Side-chain changes in a nanobody modelled against a Nitrospirota transcriptional regulator

The starting design was a nanobody (VHH) whose three binding loops, CDR1 to CDR3, lay against a largely helical face of a winged helix-turn-helix transcriptional regulator from Nitrospirota. All structures and changes in binding were computed, not measured. Residues are numbered sequentially along each chain, without an antibody numbering scheme.

Target: MTRQRNHDLEDQVYRLHADICQTLANSKRLKIINILREKEVSAAEILSILQVPKANLSQHMTVLRQKGIVVARREGNTVCYRLARPKILKAFDLMREVLFEVLEEQQRLLKEYGKKKK

Starting design: QVQLVESGGGLVQAGDSLRLSCAASGRTSSIGYVAWFRQAPGKEREFVAAISSVSGRTYYADSVRGRFTISKDNAKNTVNLRMNSLKSEDTAIYYCAAVLPDSVYGRRAEEGYAYWGQGTQVTVSS

Predicted starting complex, target first:
């Protein structure tokens, strides 16, 4: 019983962890997080940067708000957003660093292959 | 927005050690990477070493690996390059450079670095 309960709790934690990771597994949502890096930004400004339909931005912001990543604030007829948990930027930056380590290795291997072909 | 000032260059003999410092000022909390590049006379500027402000990870060109050490002093907002076992081939102007964490360039590519110091001369005589 205690072992079963611990396994069930561990499984639940991993599912919740995977869910927040899946929220970040979208190029538009990653770009939104980076747009919000330094300051609060209006929906209109985010739209102008992303160049996506208004409904598409609204869908992404709904997901980000529901997962506790962004907070919305109304200012007159406009909506402004900021990061709820700025620590998310540390995760963003570390993932970008890992990405470039992988890309650098692939580029090195492609150059080695190209020299052998020539 | 970010200003970088190198110091510590000079004339040394082969086999000697030298320590370069890069002092950063301005919006230094936004820096993702600090790197050293060098340019020998008549040659293109080349990557030497980098340190991540995000992870503290260090990266080295093959020509300096095992001889040079890059480190960061957060209290002084400086990045240091300790150069041991110097060779005449290490003679160059050494530049400190910095980039934000969201760069679309790899950390070894000079095109990704937005902020540059004026350079400090290192001359290694035989």
């Amino acid at each position: 019983m205690t072992r079963q309960r611990n396994h069930d709790l561990e499984d639940q934690v991993y599912r919740l962890h995977a869910d927040i990771c899946q929220t970040l597994a979208n190029s538009k949502r990653l770009k939104i997080i980076n747009i919000l890096r330094e300051k609060e930004v209006s929906a209109a400004e985010i739209l102008s940067i992303l160049q996506v339909p208004k409904a598409n931005l609204s869908q992404h912001m709904t997901v980000l708000r529901q997962k506790g990543i962004v907070v919305a604030r109304r200012e007159g007829n406009t909506v402004c957003y900021r990061l709820a948990r700025p620590k998310i930027l540390k995760a963003f930056d570390l993932m970008r660093e890992v990405l470039f380590e992988v890309l650098e290795e692939q580029q090195r291997l492609l150059k080695e292959y190209g020299k052998k072909k020539k | 927005q970010v200003q970088l000032v190198e110091s510590g260059g000079g004339l040394v003999q082969a086999g000697d050690s030298l320590r370069l410092s890069c002092a950063a000022s301005g919006r230094t909390s936004s820096i993702g990477y600090v790197a050293w590049f060098r340019q020998a006379p008549g040659k293109e500027r080349e990557f030497v070493a980098a340190i991540s402000s995000v992870s503290g990870r260090t990266y080295y060109a093959d020509s300096v690996r095992g001889r040079f050490t890059i480190s960061k002093d957060n209290a002084k907002n400086t990045v240091n390059l300790r150069m041991n076992s110097l060779k005449s081939e290490d003679t160059a102007i050494y530049y400190c450079a910095a980039v934000l964490p969201d760069s679309v360039y790899g950390r070894r590519a000079e095109e990704g670095y937005a902020y540059w110091g004026q350079g400090t001369q290192v001359t290694v005589s035989s």

The binder's Tyr33, Ser52, Ser55 and Tyr59 hydrogen-bonded to target Glu97, while its Arg27, Arg57 and Arg107 formed salt bridges with target Glu38, Glu101 and Glu104, respectively. Binder Val54 and Pro101 rested on target Asp93, and binder Asp102 and Ser103 held target Arg96 through backbone hydrogen bonds. Each round changed the best design so far, called the parent, and was compared with it.

Round 1. Changing Pro101 to Ser and Arg107 to Gln in CDR3 gave a large predicted loss. The proline had rested on target Asp93, and the arginine had lain against target Phe100 and paired with Glu104. The variant could not be placed reliably, so either a looser loop or the missing charge may have been responsible.

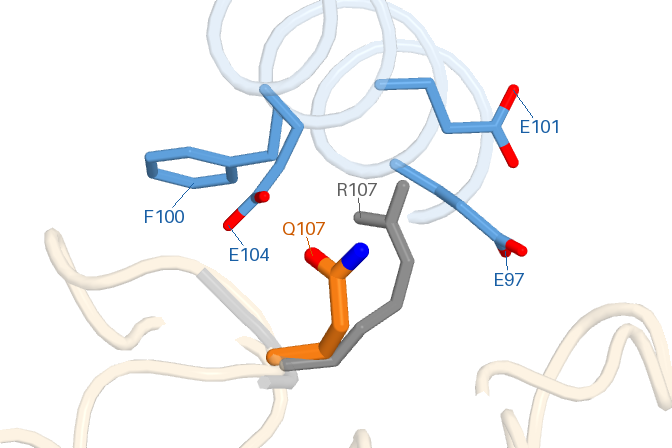
Arg107 to Gln beside target Glu97, Phe100, Glu101 and Glu104, with the old side chain gray, the new one orange and target residues blue. Throughout, dashed lines are the polar contacts of just the one model drawn; some don't hold up in repeat predictions, and the text doesn't count them.

Round 2. With Tyr33 to Asn in CDR1, and Pro101 to Leu and Tyr105 to Thr in CDR3, the design ranked worse. Tyr33 had both leaned on and hydrogen-bonded to target Glu97, whereas Tyr105 had only grazed target Phe100. No dependable binding geometry emerged, and the effects could not be separated.

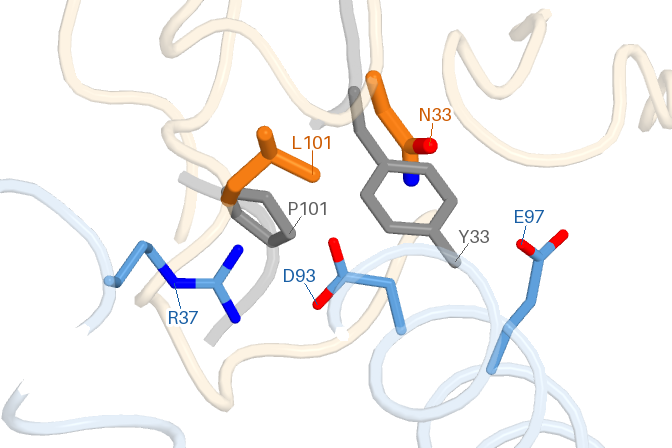
Pro101 to Leu and Tyr33 to Asn with target Arg37, Asp93 and Glu97.

Round 3. Tyr33 to Gln, made alone, ranked far worse, and its placement was uncertain. Glutamine can donate a hydrogen bond, so the result suggested that target Glu97 also needed the reach or flat surface of the tyrosine ring.

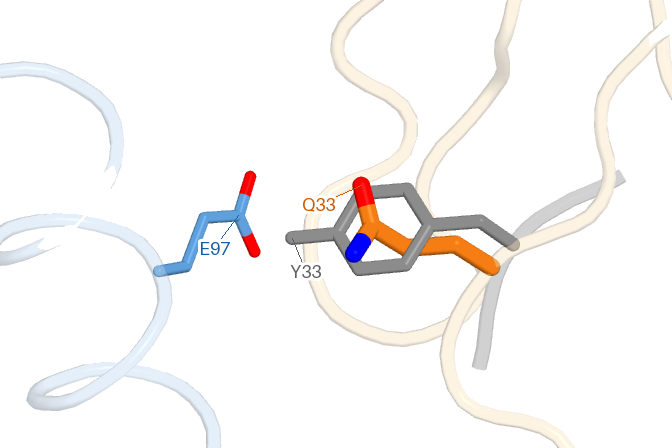
Tyr33 to Gln with target Glu97.

Round 4. Ser52 to Asn and Tyr59 to Asn in CDR2, with Pro101 to Thr, produced a large predicted loss. Both CDR2 residues had hydrogen-bonded to target Glu97, and Tyr59 also to target Glu101. Amides may have fitted these hydroxyl sites poorly, but the proline was also gone and no trustworthy model resulted.

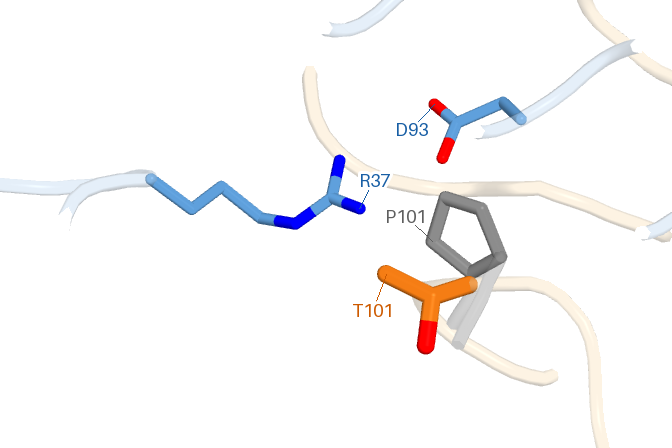
Pro101 to Thr, laid onto the parent's pose, with target Arg37 and Asp93.

Round 5. Val54 to Ile in CDR2 and Gly106 to Met in CDR3 brought a predicted gain. Isoleucine kept valine's contacts with target Asp93 and Leu94. Where glycine had only brushed the target, methionine lay across its Phe100, Leu103 and Glu104. Covering this partly hydrophobic patch plausibly outweighed the loss of binder Ser103's backbone hydrogen bond, although neither change was tested alone. The variant became the parent.

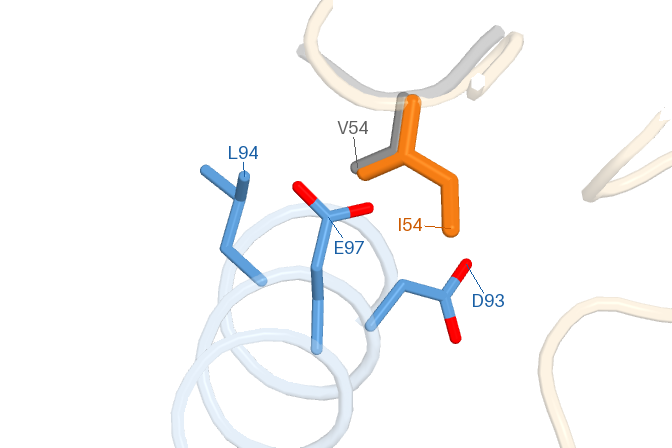
Val54 to Ile with target Asp93, Leu94 and Glu97.

Round 6. Arg107 to Ile ranked far worse. The backbone hydrogen bond to target Glu104 survived, but the contact with target Phe100 did not, and neighbouring binder Met106 came away from target Phe100 and Leu103. In this parent, the branched side chain apparently unsettled the loop's seating.

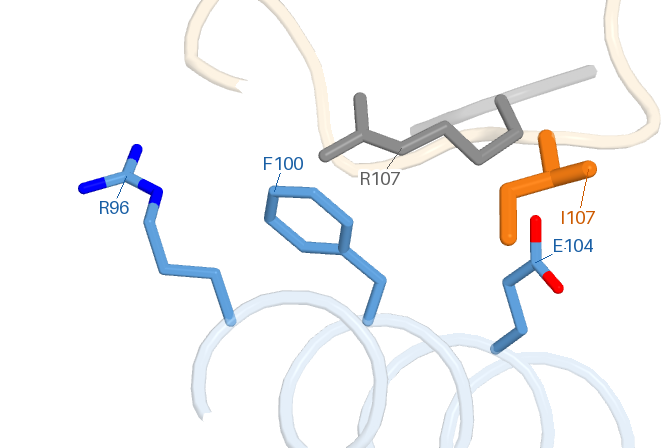
Arg107 to Ile with target Arg96, Phe100 and Glu104.

Round 7. Three CDR3 changes, Val99 to Arg, Asp102 to Tyr and Ser103 to Gly, together ranked better and were carried forward. Tyrosine gave up aspartate's hydrogen bond to target Asn34 but spread across both Asn34 and Arg37. Glycine restored the backbone hydrogen bond to target Arg96, and binder Arg107 gained salt bridges to target Glu101 and Glu104. Arg99, like the valine before it, made no persistent contact. The loop may have settled better as a whole.

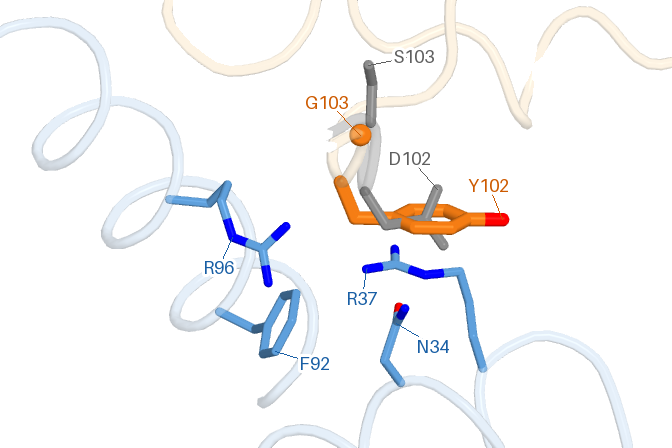
Asp102 to Tyr and Ser103 to Gly with target Asn34, Arg37, Phe92 and Arg96.

Round 8. Ser30 to Ala and Tyr33 to Trp, both in CDR1, led to a large predicted loss and an unresolved placement. Ser30 had had no lasting target contact, making the tryptophan the likelier cause. It is aromatic but bulkier, and lacks the hydroxyl that tyrosine offered target Glu97.

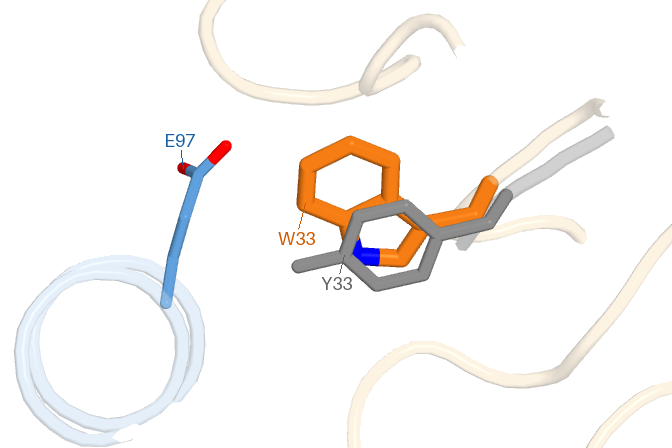
Tyr33 to Trp with target Glu97.

Round 9. The combination of Ser30 to Gly, Ile54 to Val and Met106 to Ala ranked far worse, with no reliable model of the complex. Valine had earlier reached the same target residues as isoleucine, so suspicion fell on alanine, probably too short to span target Phe100, Leu103 and Glu104.

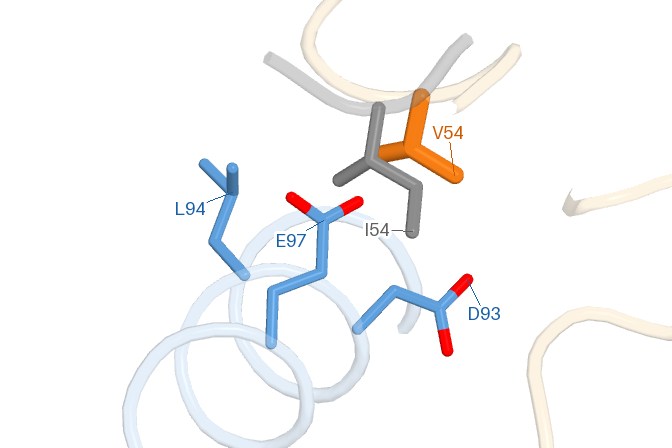
Ile54 to Val with target Asp93, Leu94 and Glu97.

Round 10. Arg107 to Ile, now made in the round 7 parent, yielded a predicted gain and was kept. Arginine's salt bridges disappeared, but isoleucine stayed against target Phe100 and retained the backbone hydrogen bond to Glu104. Binder Arg108 took up the salt bridge to target Glu104 and added a backbone hydrogen bond, while binder Arg99 settled onto target Phe100. The contrast with round 6 suggested that the remodelled CDR3 could compensate where the earlier loop could not.

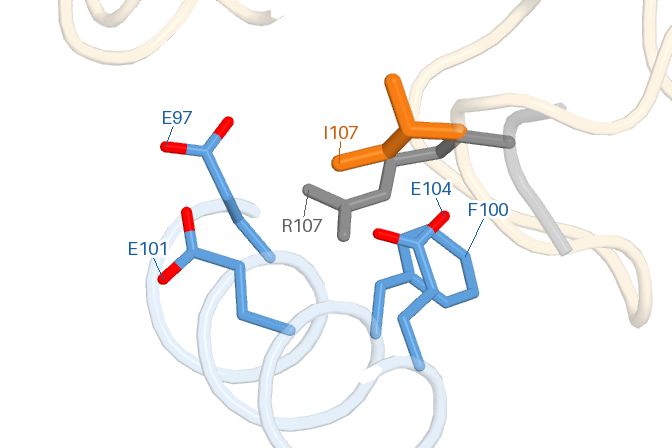
Arg107 to Ile with target Glu97, Phe100, Glu101 and Glu104.

Round 11. Tyr59 to Phe, Pro101 to Glu and Tyr102 to Arg ranked far worse, leaving the binding geometry in doubt. Phenylalanine lacked the hydroxyl that had bonded to target Glu101. The other changes put an acid where proline had met target Asp93 and a base where tyrosine had met target Arg37, so charge repulsion may have contributed.

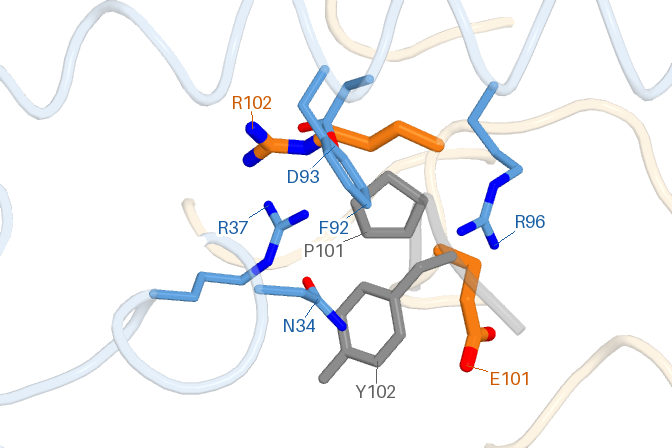
Tyr102 to Arg and Pro101 to Glu, laid onto the parent's pose, with target Asn34, Arg37, Phe92, Asp93 and Arg96.

Round 12. Arg27 to Asn in CDR1, Arg57 to Lys in CDR2 and Gly103 to Leu caused a large predicted loss. Lysine preserved the salt bridge to target Glu101, but asparagine lost the one to target Glu38. Leucine kept its backbone bond and pressed on target Arg96 and Phe100, while binder Arg99 and Ile107 left Phe100, perhaps crowded out.

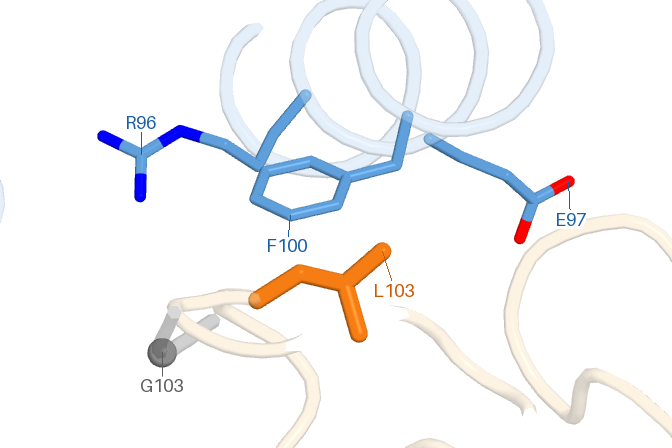
Gly103 to Leu with target Arg96, Glu97 and Phe100.

Round 13. After Ile54 to Thr, Arg99 to Pro and Met106 to Gly, the design ranked far worse and could not be positioned with confidence. All three original side chains had touched hydrophobic target residues, Ile54 at Leu94 and the others at Phe100. The replacements offered less nonpolar reach, and proline may also have distorted CDR3.

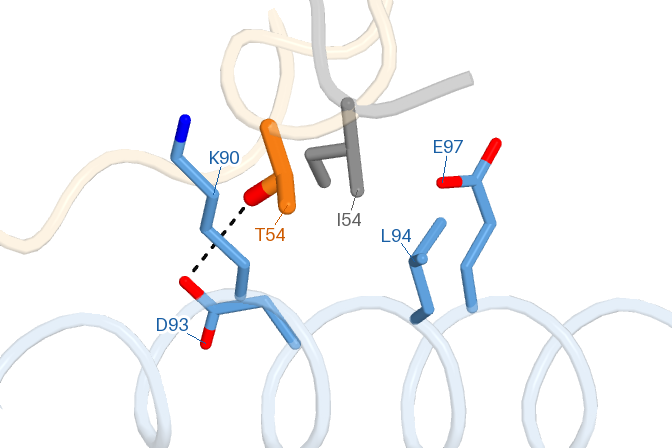
Ile54 to Thr with target Lys90, Asp93, Leu94 and Glu97.

Round 14. Tyr102 to Asp with Ile107 to Tyr gave a large predicted loss. Aspartate hydrogen-bonded to target Asn34 and Arg96 and formed a salt bridge with Arg37. However, Tyr107 engaged target Glu104 and not Phe100, binder Arg99 also left Phe100, and binder Arg108 lost its backbone bond. Binder Arg57 no longer lay against target Glu101. The new polar bonds seemingly did not repay these losses.

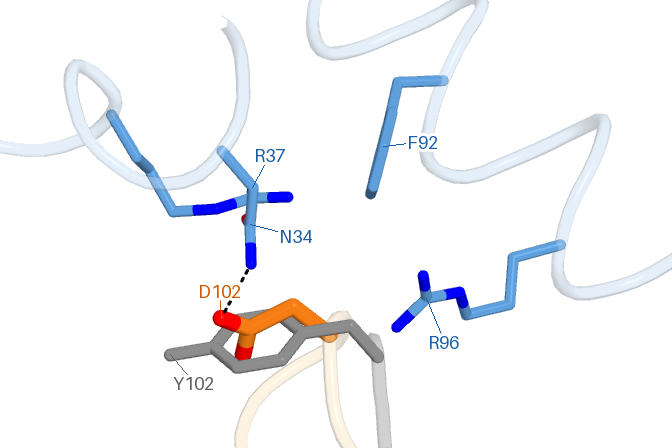
Tyr102 to Asp with target Asn34, Arg37, Phe92 and Arg96.

Round 15. Tyr33 to Asn, this time alone, ranked far worse. The short amide made no lasting contact with target Glu97. Although binder Tyr59 regained a hydrogen bond to that glutamate and Ile107 touched target Glu104, both Arg99 and Ile107 slipped off target Phe100. The tyrosine thus appeared to help position CDR3 as well.

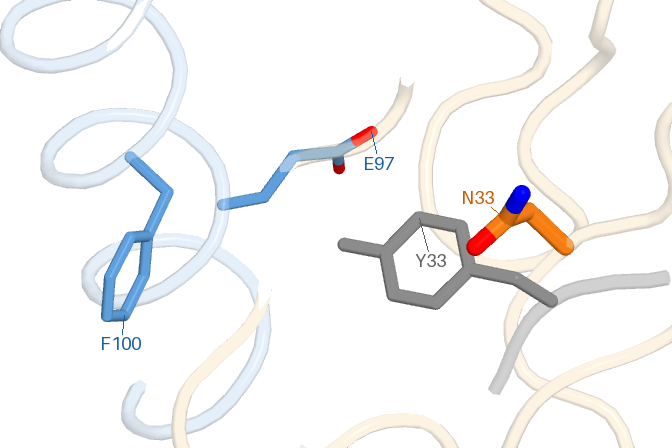
Tyr33 to Asn with target Glu97 and Phe100.

Round 16. Arg27 to Pro, Tyr33 to Asp and Tyr59 to Trp resulted in a large predicted loss, without a credible placement. The changes removed the charge paired with target Glu38, set an acid opposite target Glu97 and took away the hydroxyl bonded to target Glu101. Any of these could have contributed.

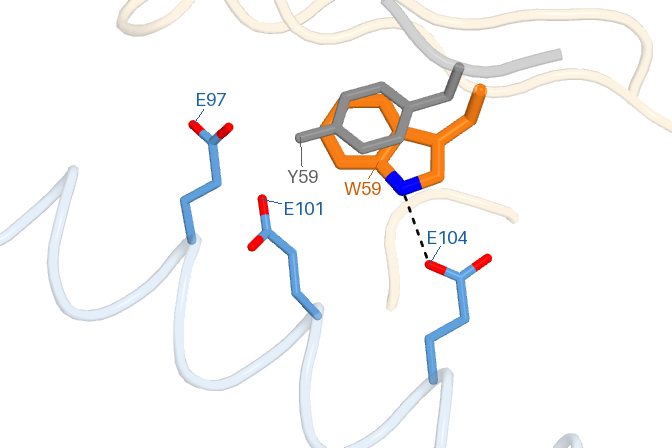
Tyr59 to Trp with target Glu97, Glu101 and Glu104.

The best design was that of round 10, carrying Ile54, Arg99, Tyr102, Gly103, Met106 and Ile107. It ranked far better than the start, and its interface was predicted with moderate confidence.

Final design: QVQLVESGGGLVQAGDSLRLSCAASGRTSSIGYVAWFRQAPGKEREFVAAISSISGRTYYADSVRGRFTISKDNAKNTVNLRMNSLKSEDTAIYYCAARLPYGVYMIRAEEGYAYWGQGTQVTVSS

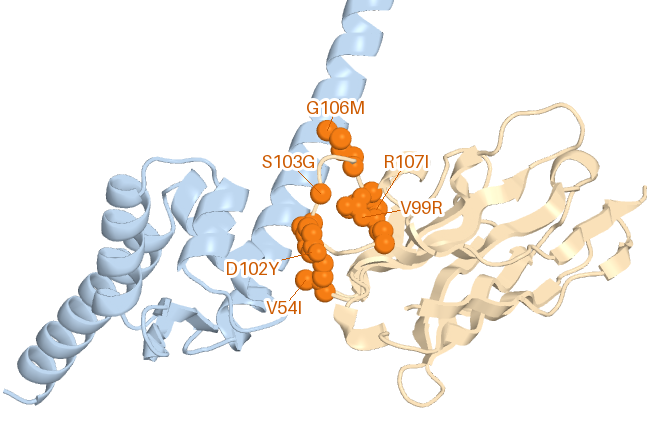
The whole final complex, with the target pale blue, the binder pale orange and side chains differing from the start as orange spheres.

The predictions favored hydroxyls and positive charges facing the target's glutamates. Binder Tyr33 had the clearest support and shared target Glu97 with Ser52 and Ser55. Binder Tyr59 and Arg57 met target Glu101, Arg27 met Glu38, and Arg108 met Glu104. Nonpolar cover was also favored, with binder Ile54 on target Leu94 and Met106, Ile107 and the stem of Arg99 around target Phe100. Isoleucine at 107 helped only after CDR3 had acquired Arg99, Tyr102 and Gly103.

The predictions argued most firmly against replacing binder Tyr33. On weaker evidence from combined changes, they also disfavored replacing Pro101, shortening Met106, adding bulk at Gly103, placing like charges opposite the target's, and gaining polar bonds at the expense of packing on target Phe100.